Target (methylated-DNA-[protein]-cysteine S-methyltransferase DNA binding domain-containing protein, from Gammaproteobacteria, possibly one domain of it): MTTPEQNRERIWQVVYRIPEGKVASYGQVAQQAGIPNAARLVGNTLRNLPAGTSLPWHRVVNSQGKISHPLNAPSHKEQKQRLVSEGVIFNKEKIPRSHFFW
Starting binder, a minibinder: MSERAELEFDLEILIDELFEELPEKIEEFPDNPEFRRIFEELRRAMAEYKSGGMSPRELRRLIAEMDDLLEALMAARARAARR

Predicted structure:
């Protein structure tokens, strides 16, 4: 029923609501956007943001609290640095459930 | 971001989505062979991915396989809910 453009906008609005210092999983974002079983769509949407966007894509991680970008990718380091600067704590590469917004 | 990194990102999200749900379903429906089969295929996919050295073509094949497993999980979940 929804168009790809509508799905993208729903995902954007959900991610925008994640406050500084909190995270959510790709699956949680998909659920909140009303697009069930769409974690990969969320990931791809956030990976393809227009240049210069302020959307806090870095606040979205996998369900285990881990960064999904490969360890050697620049995006992995960028995401980790942004989360650390917001006060998110990593314990053995995992973000504890206390930092999850939903 | 390189093609390989994009494929690895996609694969990681798919595997995570499957792994998040499957242990719960196996615990809830311990006699259901569909969830166990899907879990075994997920473990195989993770082992193959962790062995390293996969080409982009091999990564795309594995992603398609994981997409099929996710679809199978949704179907098995629906069947289990009707019982």
């Amino acid at each position: 029923m929804t168009t790809p453009e509508q799905n993208r906008e729903r995902i954007w609005q959900v991610v925008y609501r994640i406050p500084e210092g909190k995270v959510a999983s790709y699956g949680q974002v998909a659920q909140q956007a009303g697009i069930p079983n769409a974690a990969r769509l969320v990931g791809n949407t956030l990976r393809n943001l227009p240049a210069g966007t302020s959307l806090p894509w870095h606040r979205v991680v996998n369900s285990q609290g881990k960064i999904s970008h490969p360890l050697n990718a620049p995006s992995h380091k960028e995401q980790k640095q942004r989360l650390v600067s917001e006060g998110v704590i990593f314990n053995k590469e995992k973000i504890p459930r206390s930092h999850f917004f939903w | 971001m390189s093609e390989r990194a994009e494929l690895e990102f996609d694969l990681e999200i798919l595997i995570d989505e499957l792994f998040e749900e499957l242990p719960e379903k196996i615990e809830e429906f311990p006699d259901n062979p569909e969830f166990r089969r899907i879990f075994e295929e997920l473990r195989r996919a993770m082992a193959e991915y962790k062995s390293g050295g996969m080409s982009p073509r091999e990564l795309r094949r594995l992603i398609a396989e994981m997409d099929d497993l996710l679809e199978a999980l949704m179907a098995a979940r629906a069947r289990a809910a009707r019982r």
Every structure and every outcome below is computed from modelled interfaces; none is measured by experiment.

Q: Step 1 makes three mutations in the starting design, the first parent. On the binder's helix 1, E12->L replaces a residue that hydrogen-bonds to target N62 and S68, and E20->F replaces one that packs against target S63. On helix 3, R77->E changes a residue with no steady contact. If all three were made, would binding to the target suffer?
A: Yes, binding is predicted to suffer badly, and the starting design remains the parent. The model finds no dependable placement for the variant, so no new contacts can be read. A likely factor is that L12 cannot hydrogen-bond through its side chain as E12 does, but the three mutations are not separated.

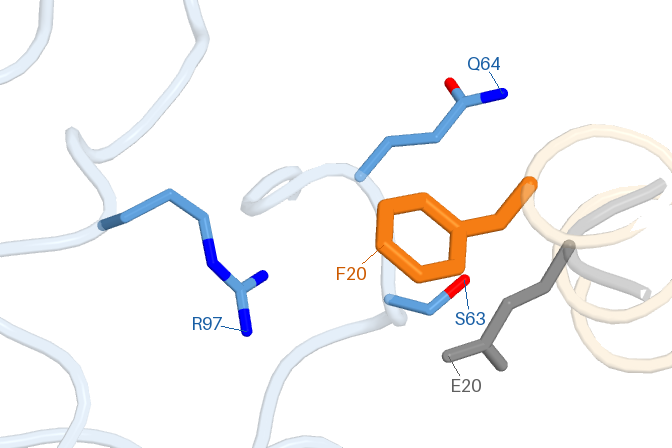
Close-up of E20->F, with the old side chain gray, the new one orange and target residues S63, Q64 and R97 blue. Here and below, any dashes link polar atoms that lie close in one sampled model; the discussion ignores those that don't recur across predictions.

Q: Step 2 combines E6->V, E21->L and L70->H. On helix 1, E6 packs against target R47 and forms a salt bridge with it, while E21 touches nothing steadily. L70, on helix 3, is also without steady contact. Do these mutations undermine what the parent already does well against the target?
A: No, they build on it: the predicted binding is better, and this variant becomes the parent. V6 still packs against R47, and binder D10 keeps its own salt bridge there, which may be why losing E6's charge is tolerated. H70 now hydrogen-bonds to the backbone of target N37, L21 grazes N37, and binder E17 gains packing on N37 and a hydrogen bond to the backbone of A38. Which mutation matters most is unknown.

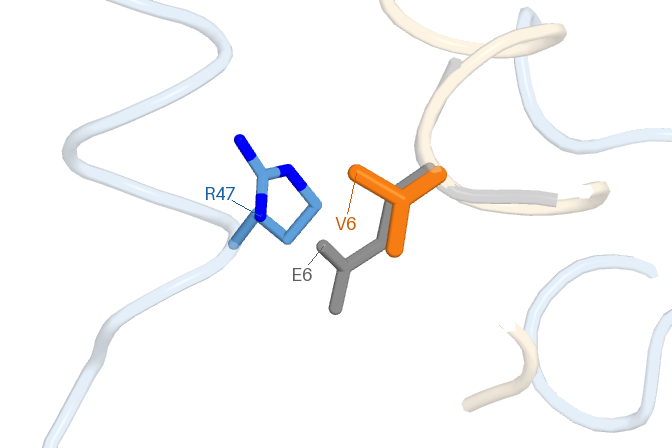
Close-up of E6->V beside target R47.

Q: Step 3 makes A5->I, V6->Q and E20->H, all on helix 1. In the parent, A5 grazes target P70, V6 packs on R47, and E20 lightly touches S25 and S63. Would this disrupt binding to the target?
A: Yes, binding is predicted to be disrupted, so the parent stays. Yet the new residues make contacts of their own: I5 packs on P70 and A73, Q6 hydrogen-bonds to R47, and H20 packs on S63. The loss shows up elsewhere, as unchanged E17 gives up its packing on N37 and its hydrogen bonds to the backbone of A38 and A39. That may outweigh the local gains.

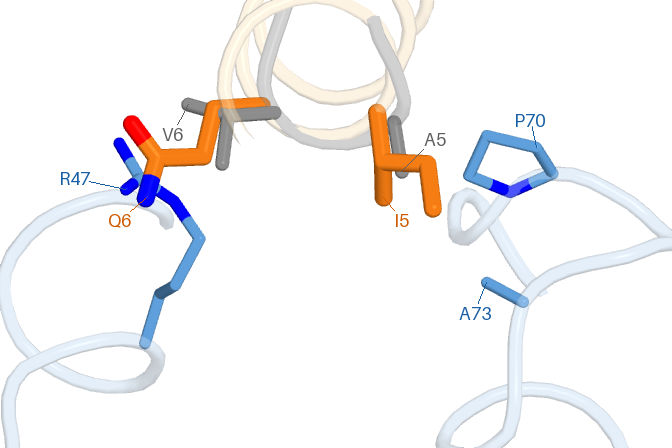
Close-up of A5->I and V6->Q, with target residues R47, P70 and A73.

Q: Step 4 tries E17->R and L21->E on helix 1. E17 packs on target N37 and A39 and hydrogen-bonds to the backbone of A38 and A39; L21 only grazes N37. Would ordering this pair give a better binder than the parent?
A: No, a worse binder is predicted, and the parent is kept. R17 packs on N37 and hydrogen-bonds to it, but the bonds to the backbone of A38 and A39 are gone, and E21 touches nothing steadily. The likely reason is that a positive side chain does not replace the acidic one at that backbone, though L21->E may contribute.

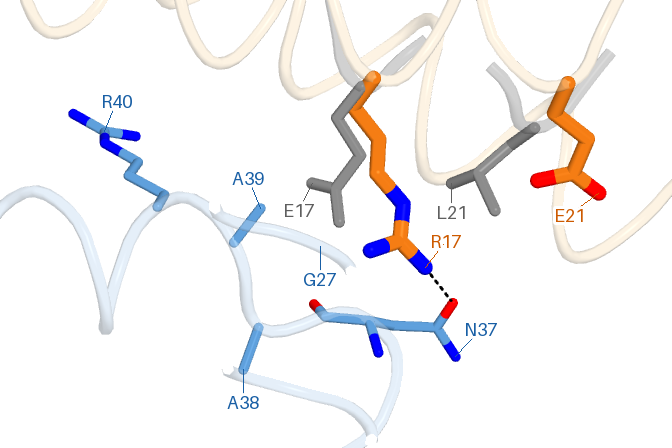
Close-up of E17->R and L21->E, with target residues G27, N37, A38, A39 and R40.

Q: Step 5 applies E20->Q, E24->K and E48->R. E20, on helix 1, lightly touches target S25 and S63; E24 on helix 1 and E48 on helix 2 have no steady contact. What is the likely effect?
A: Likely no real change in predicted binding, so the parent is not replaced. Q20 packs on S63 and hydrogen-bonds to it, while K24 and R48 still reach nothing. Glutamine stays polar and close in size to glutamate, which probably helps it fit here.

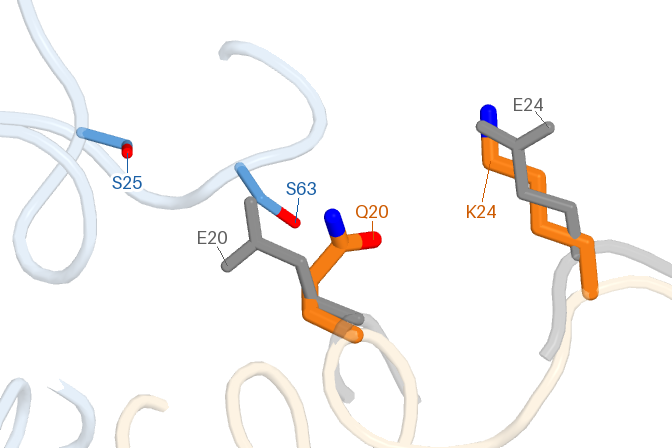
Close-up of E20->Q and E24->K, with target residues S25 and S63.

Q: Step 6 pairs E20->Q with I38->R. E20 has the same light touch on target S25 and S63, and I38, on helix 2, has no steady target contact. If we make this pair, do we lose affinity?
A: Yes, predicted affinity falls, and the parent stands. Q20 now hydrogen-bonds to target Q64, R38 touches nothing, and E17 loses its packing on N37 and its bond to the backbone of A38 while gaining one to the backbone of G27. Since E20->Q came through step 5 without loss, suspicion falls on I38->R, but the contacts do not show how it would act.

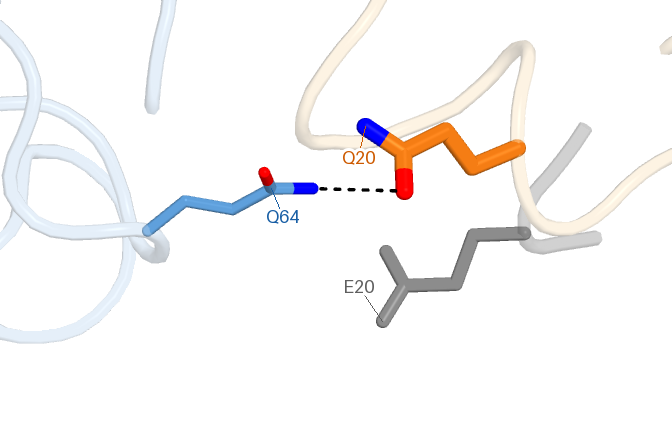
Close-up of E20->Q near target Q64, with the old binder laid onto the new pose.

Q: Step 7 makes E8->D and F9->R on helix 1. E8 packs on target P70, and F9 packs on Y26, G43, R47, S68 and H69. If both were made, would binding suffer?
A: Yes, a large loss is predicted, and the parent remains. No reliable placement emerges, so there are no new contacts to describe. A probable cause is the swap of an aromatic ring for a positive charge in a pocket that includes target R47, also positive; E8->D may add to the harm.

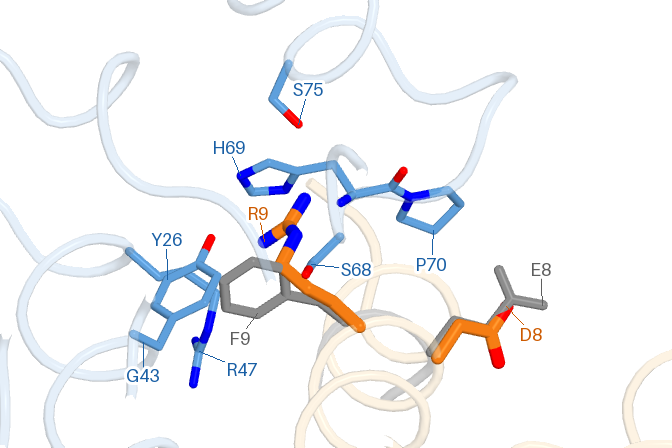
Close-up of F9->R and E8->D, with the variant laid onto the earlier design's pose and target residues Y26, G43, R47, S68, H69, P70 and S75.

Q: Step 8 introduces two phenylalanines: A5->F on helix 1, where A5 grazes target P70, and I63->F on helix 3, where I63 grazes R40. Do they undermine what the parent does well?
A: Yes, they undermine it severely, by prediction, and the parent is unchanged. Both new rings do pack, F5 on P70 and F63 on R40, while I13 picks up R40 and drops S68. These contacts do not explain so large a loss.

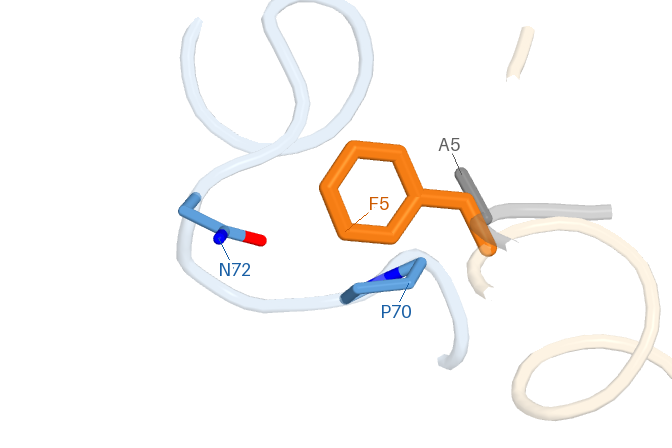
Close-up of A5->F, with target residues P70 and N72.

Q: Step 9 makes E8->S and D16->T on helix 1. E8 packs on target P70; D16 packs on N62 and S63 and hydrogen-bonds to S63, both its side chain and its backbone. Would this disrupt binding to the target?
A: Yes, binding is predicted to be strongly disrupted, and the parent holds its place. S8 merely grazes P70. T16 packs on N62 and Q64, and only its backbone hydrogen-bonds to S63. V6, I13 and E17 also lose packing on R47, S68 and N37, despite new contacts from D10 to R40 and H70 to N37. Losing the acidic side chain at 16 is a likely contributor, not a proven one.

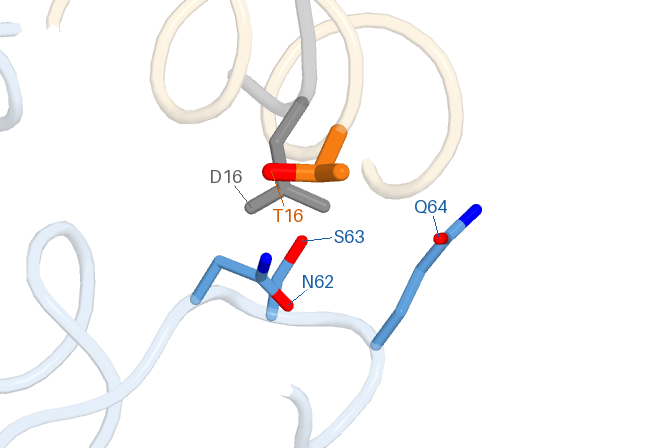
Close-up of D16->T, with target residues N62, S63 and Q64.

Q: Step 10 tries I13->K and E17->I on helix 1. I13 packs on target Y26, A39 and S68, and E17 packs on N37 and A39 and hydrogen-bonds to the backbone of A38 and A39. Would ordering this variant give a better binder?
A: No, a far worse binder is predicted, so the parent carries on. The variant has no trustworthy placement. Probably a charge is unwelcome where a greasy side chain sat, and a greasy one cannot hydrogen-bond as E17 did; the two effects are not separated.

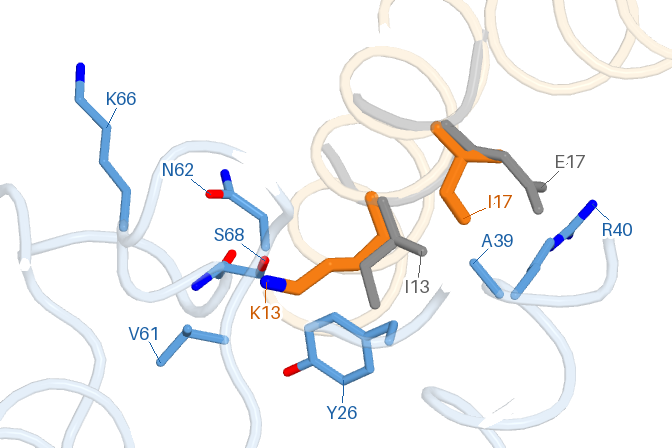
Close-up of E17->I and I13->K, with the variant laid onto the earlier design's pose and target residues Y26, A39, R40, V61, N62, K66 and S68.

Q: Step 11 makes E8->K, E17->L and E20->A, again on helix 1. E8 packs on target P70, E17 binds around N37, A38 and A39 as before, and E20 lightly touches S25 and S63. What is the likely effect?
A: Likely a severe loss in predicted binding; the parent stays. Once more no placement can be relied on. L17 cannot form E17's hydrogen bonds, a plausible part of the cause, but the other two mutations could share it.

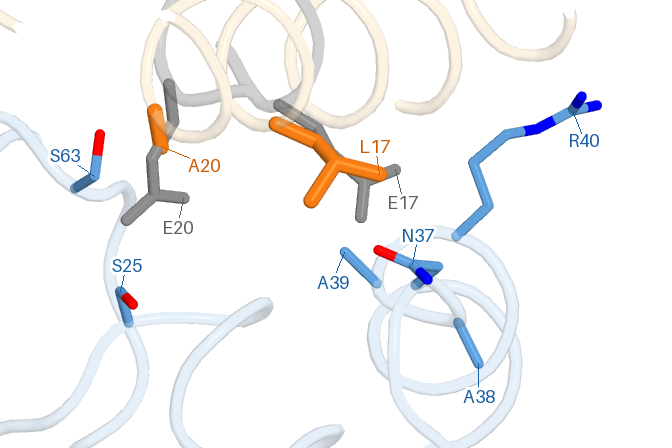
Close-up of E17->L and E20->A, with target residues S25, N37, A38, A39, R40 and S63.

Q: Step 12 makes A5->R on helix 1 and I63->V on helix 3. A5 grazes target P70, and I63 grazes R40. If we make them, do we lose affinity?
A: No, predicted affinity is kept, though without a gain, so the parent does not change. R5 packs on P70 and A73 and hydrogen-bonds to the backbone of N72; V63 still grazes R40. Position 5 seems to have room for a long, charged side chain, presumably at the interface's edge.

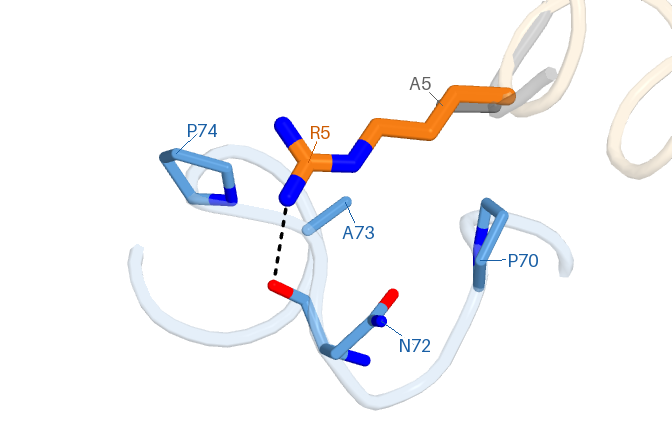
Close-up of A5->R, with target residues P70, N72, A73 and P74.

Q: Step 13 combines A5->V and E17->G on helix 1 with R77->I on helix 3. A5 grazes target P70, E17 holds N37 and A39 and the backbone of A38 and A39, and R77 grazes N37. If all three were made, would binding suffer?
A: Yes, predicted binding suffers, and the parent is retained. V5 packs on P70 and A73, but G17 and I77 have no steady contact. Glycine has no side chain to do E17's work, the likeliest reason, though the others may matter.

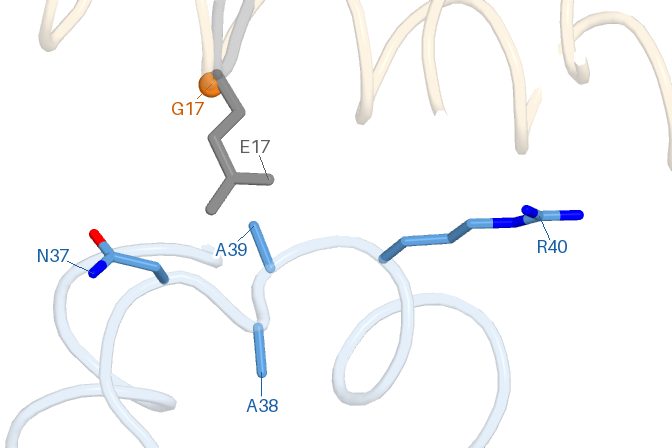
Close-up of E17->G, with target residues N37, A38, A39 and R40.

Q: Step 14 makes F9->Y and E27->R on helix 1. F9 packs on target Y26, G43, R47, S68 and H69; E27 has no steady contact. Do these undermine what the parent does well?
A: No, they build on it: binding is predicted to improve, and this variant becomes the parent. Y9 keeps all of F9's packing and adds hydrogen bonds to Y26 and the backbone of G43. R27 still touches nothing, while R77 gains a hydrogen bond to N37 and M1 loses its packing on R47. The likely reason is that tyrosine keeps the ring and adds a polar group, though E27->R is not ruled out.

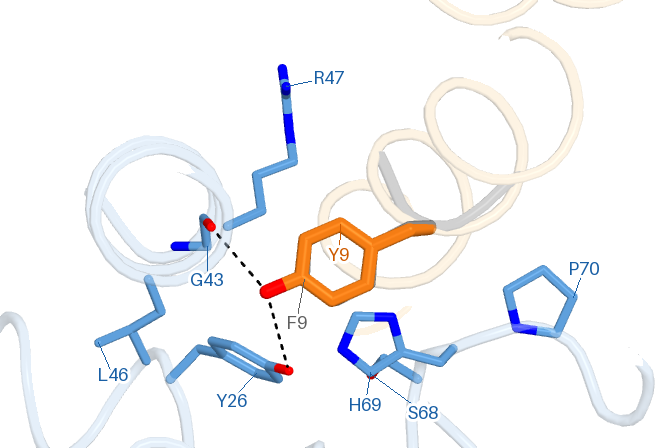
Close-up of F9->Y, with target residues Y26, G43, L46, R47, S68, H69 and P70.

Q: Step 15 makes I13->W and D16->E on helix 1. I13 packs on target Y26, A39 and S68; D16 packs on N62 and S63 and hydrogen-bonds to S63's side chain and backbone. Would this disrupt binding?
A: Yes, a heavy disruption is predicted, and the parent survives. No placement is dependable. Both new side chains are larger than the old, so crowding is a fair guess.

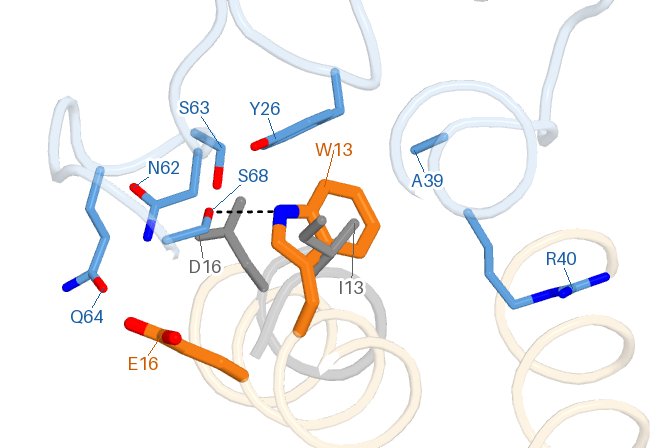
Close-up of I13->W and D16->E, with target residues Y26, A39, R40, N62, S63, Q64 and S68.

Q: Step 16 makes A5->E and L14->A on helix 1. A5 packs on target P70, and L14 grazes R40. Would ordering this pair give a better binder than the parent?
A: Yes, a better binder is predicted, and it replaces the parent. E5 packs on P70 and A73, A14 packs on R40, and I13 gains packing on R40. The smaller A14 may let the helix sit closer to R40, but the pair is not separated.

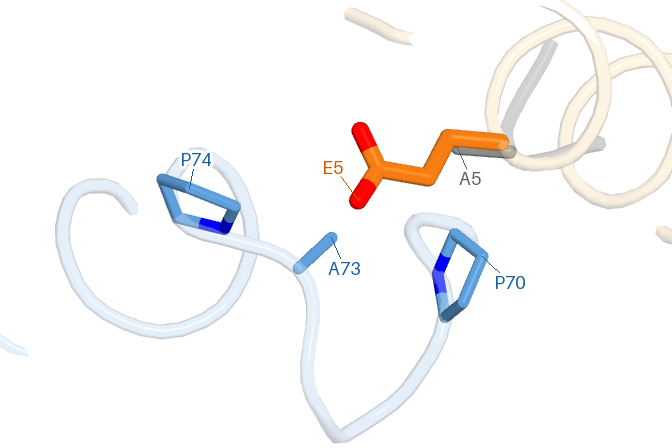
Close-up of A5->E, with target residues P70, A73 and P74.

The step 16 variant is the best design overall, predicted to bind far better than the start: MSEREVLEYDLEIAIDELFELLPEKIREFPDNPEFRRIFEELRRAMAEYKSGGMSPRELRRLIAEMDDLHEALMAARARAARR

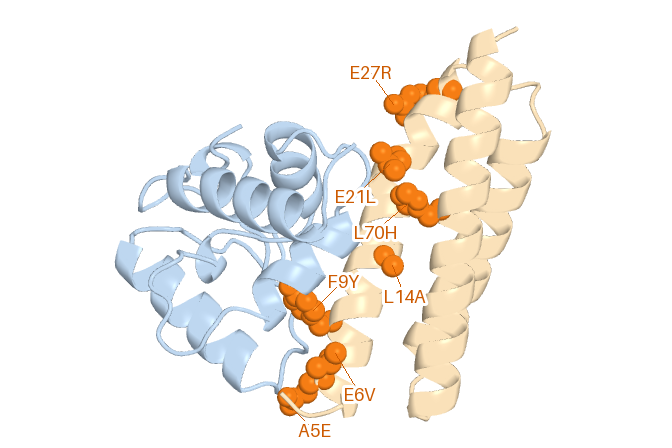
The whole final complex, with the target pale blue, the binder pale orange and the side chains that differ from the start shown as orange spheres.

Q: What does this target want from a binder?
A: The predictions favor one helix carrying most of the interface, with a third helix supporting it around target N37 and R40. Position 9 favors an aromatic residue, best as tyrosine, against target Y26, G43, R47, S68 and H69; arginine there came with a large loss. Position 13 favors isoleucine, since lysine and tryptophan both came with large losses. Positions 16 and 17 favor the original aspartate and glutamate, which hydrogen-bond to target S63 and to the backbone of A38 and A39. Every replacement tried at either came with a loss, though never alone. E12, bonded to N62 and S68, and E8, packed on P70, are also best left in place on similarly mixed evidence.

Other positions have more freedom. Position 6 does well with valine against R47 while D10 supplies the salt bridge. Position 20 appears to accept glutamine. Position 5 goes with steady or better predictions when charged, and with losses when greasy, always alongside other mutations. On helix 3, H70 and R77 both hydrogen-bond at N37 in the final model. Above all, avoid trading the acidic contacts of helix 1 for greasy ones, and do not judge a mutation by its own new contacts alone: several variants gained contacts locally and were still predicted to bind worse.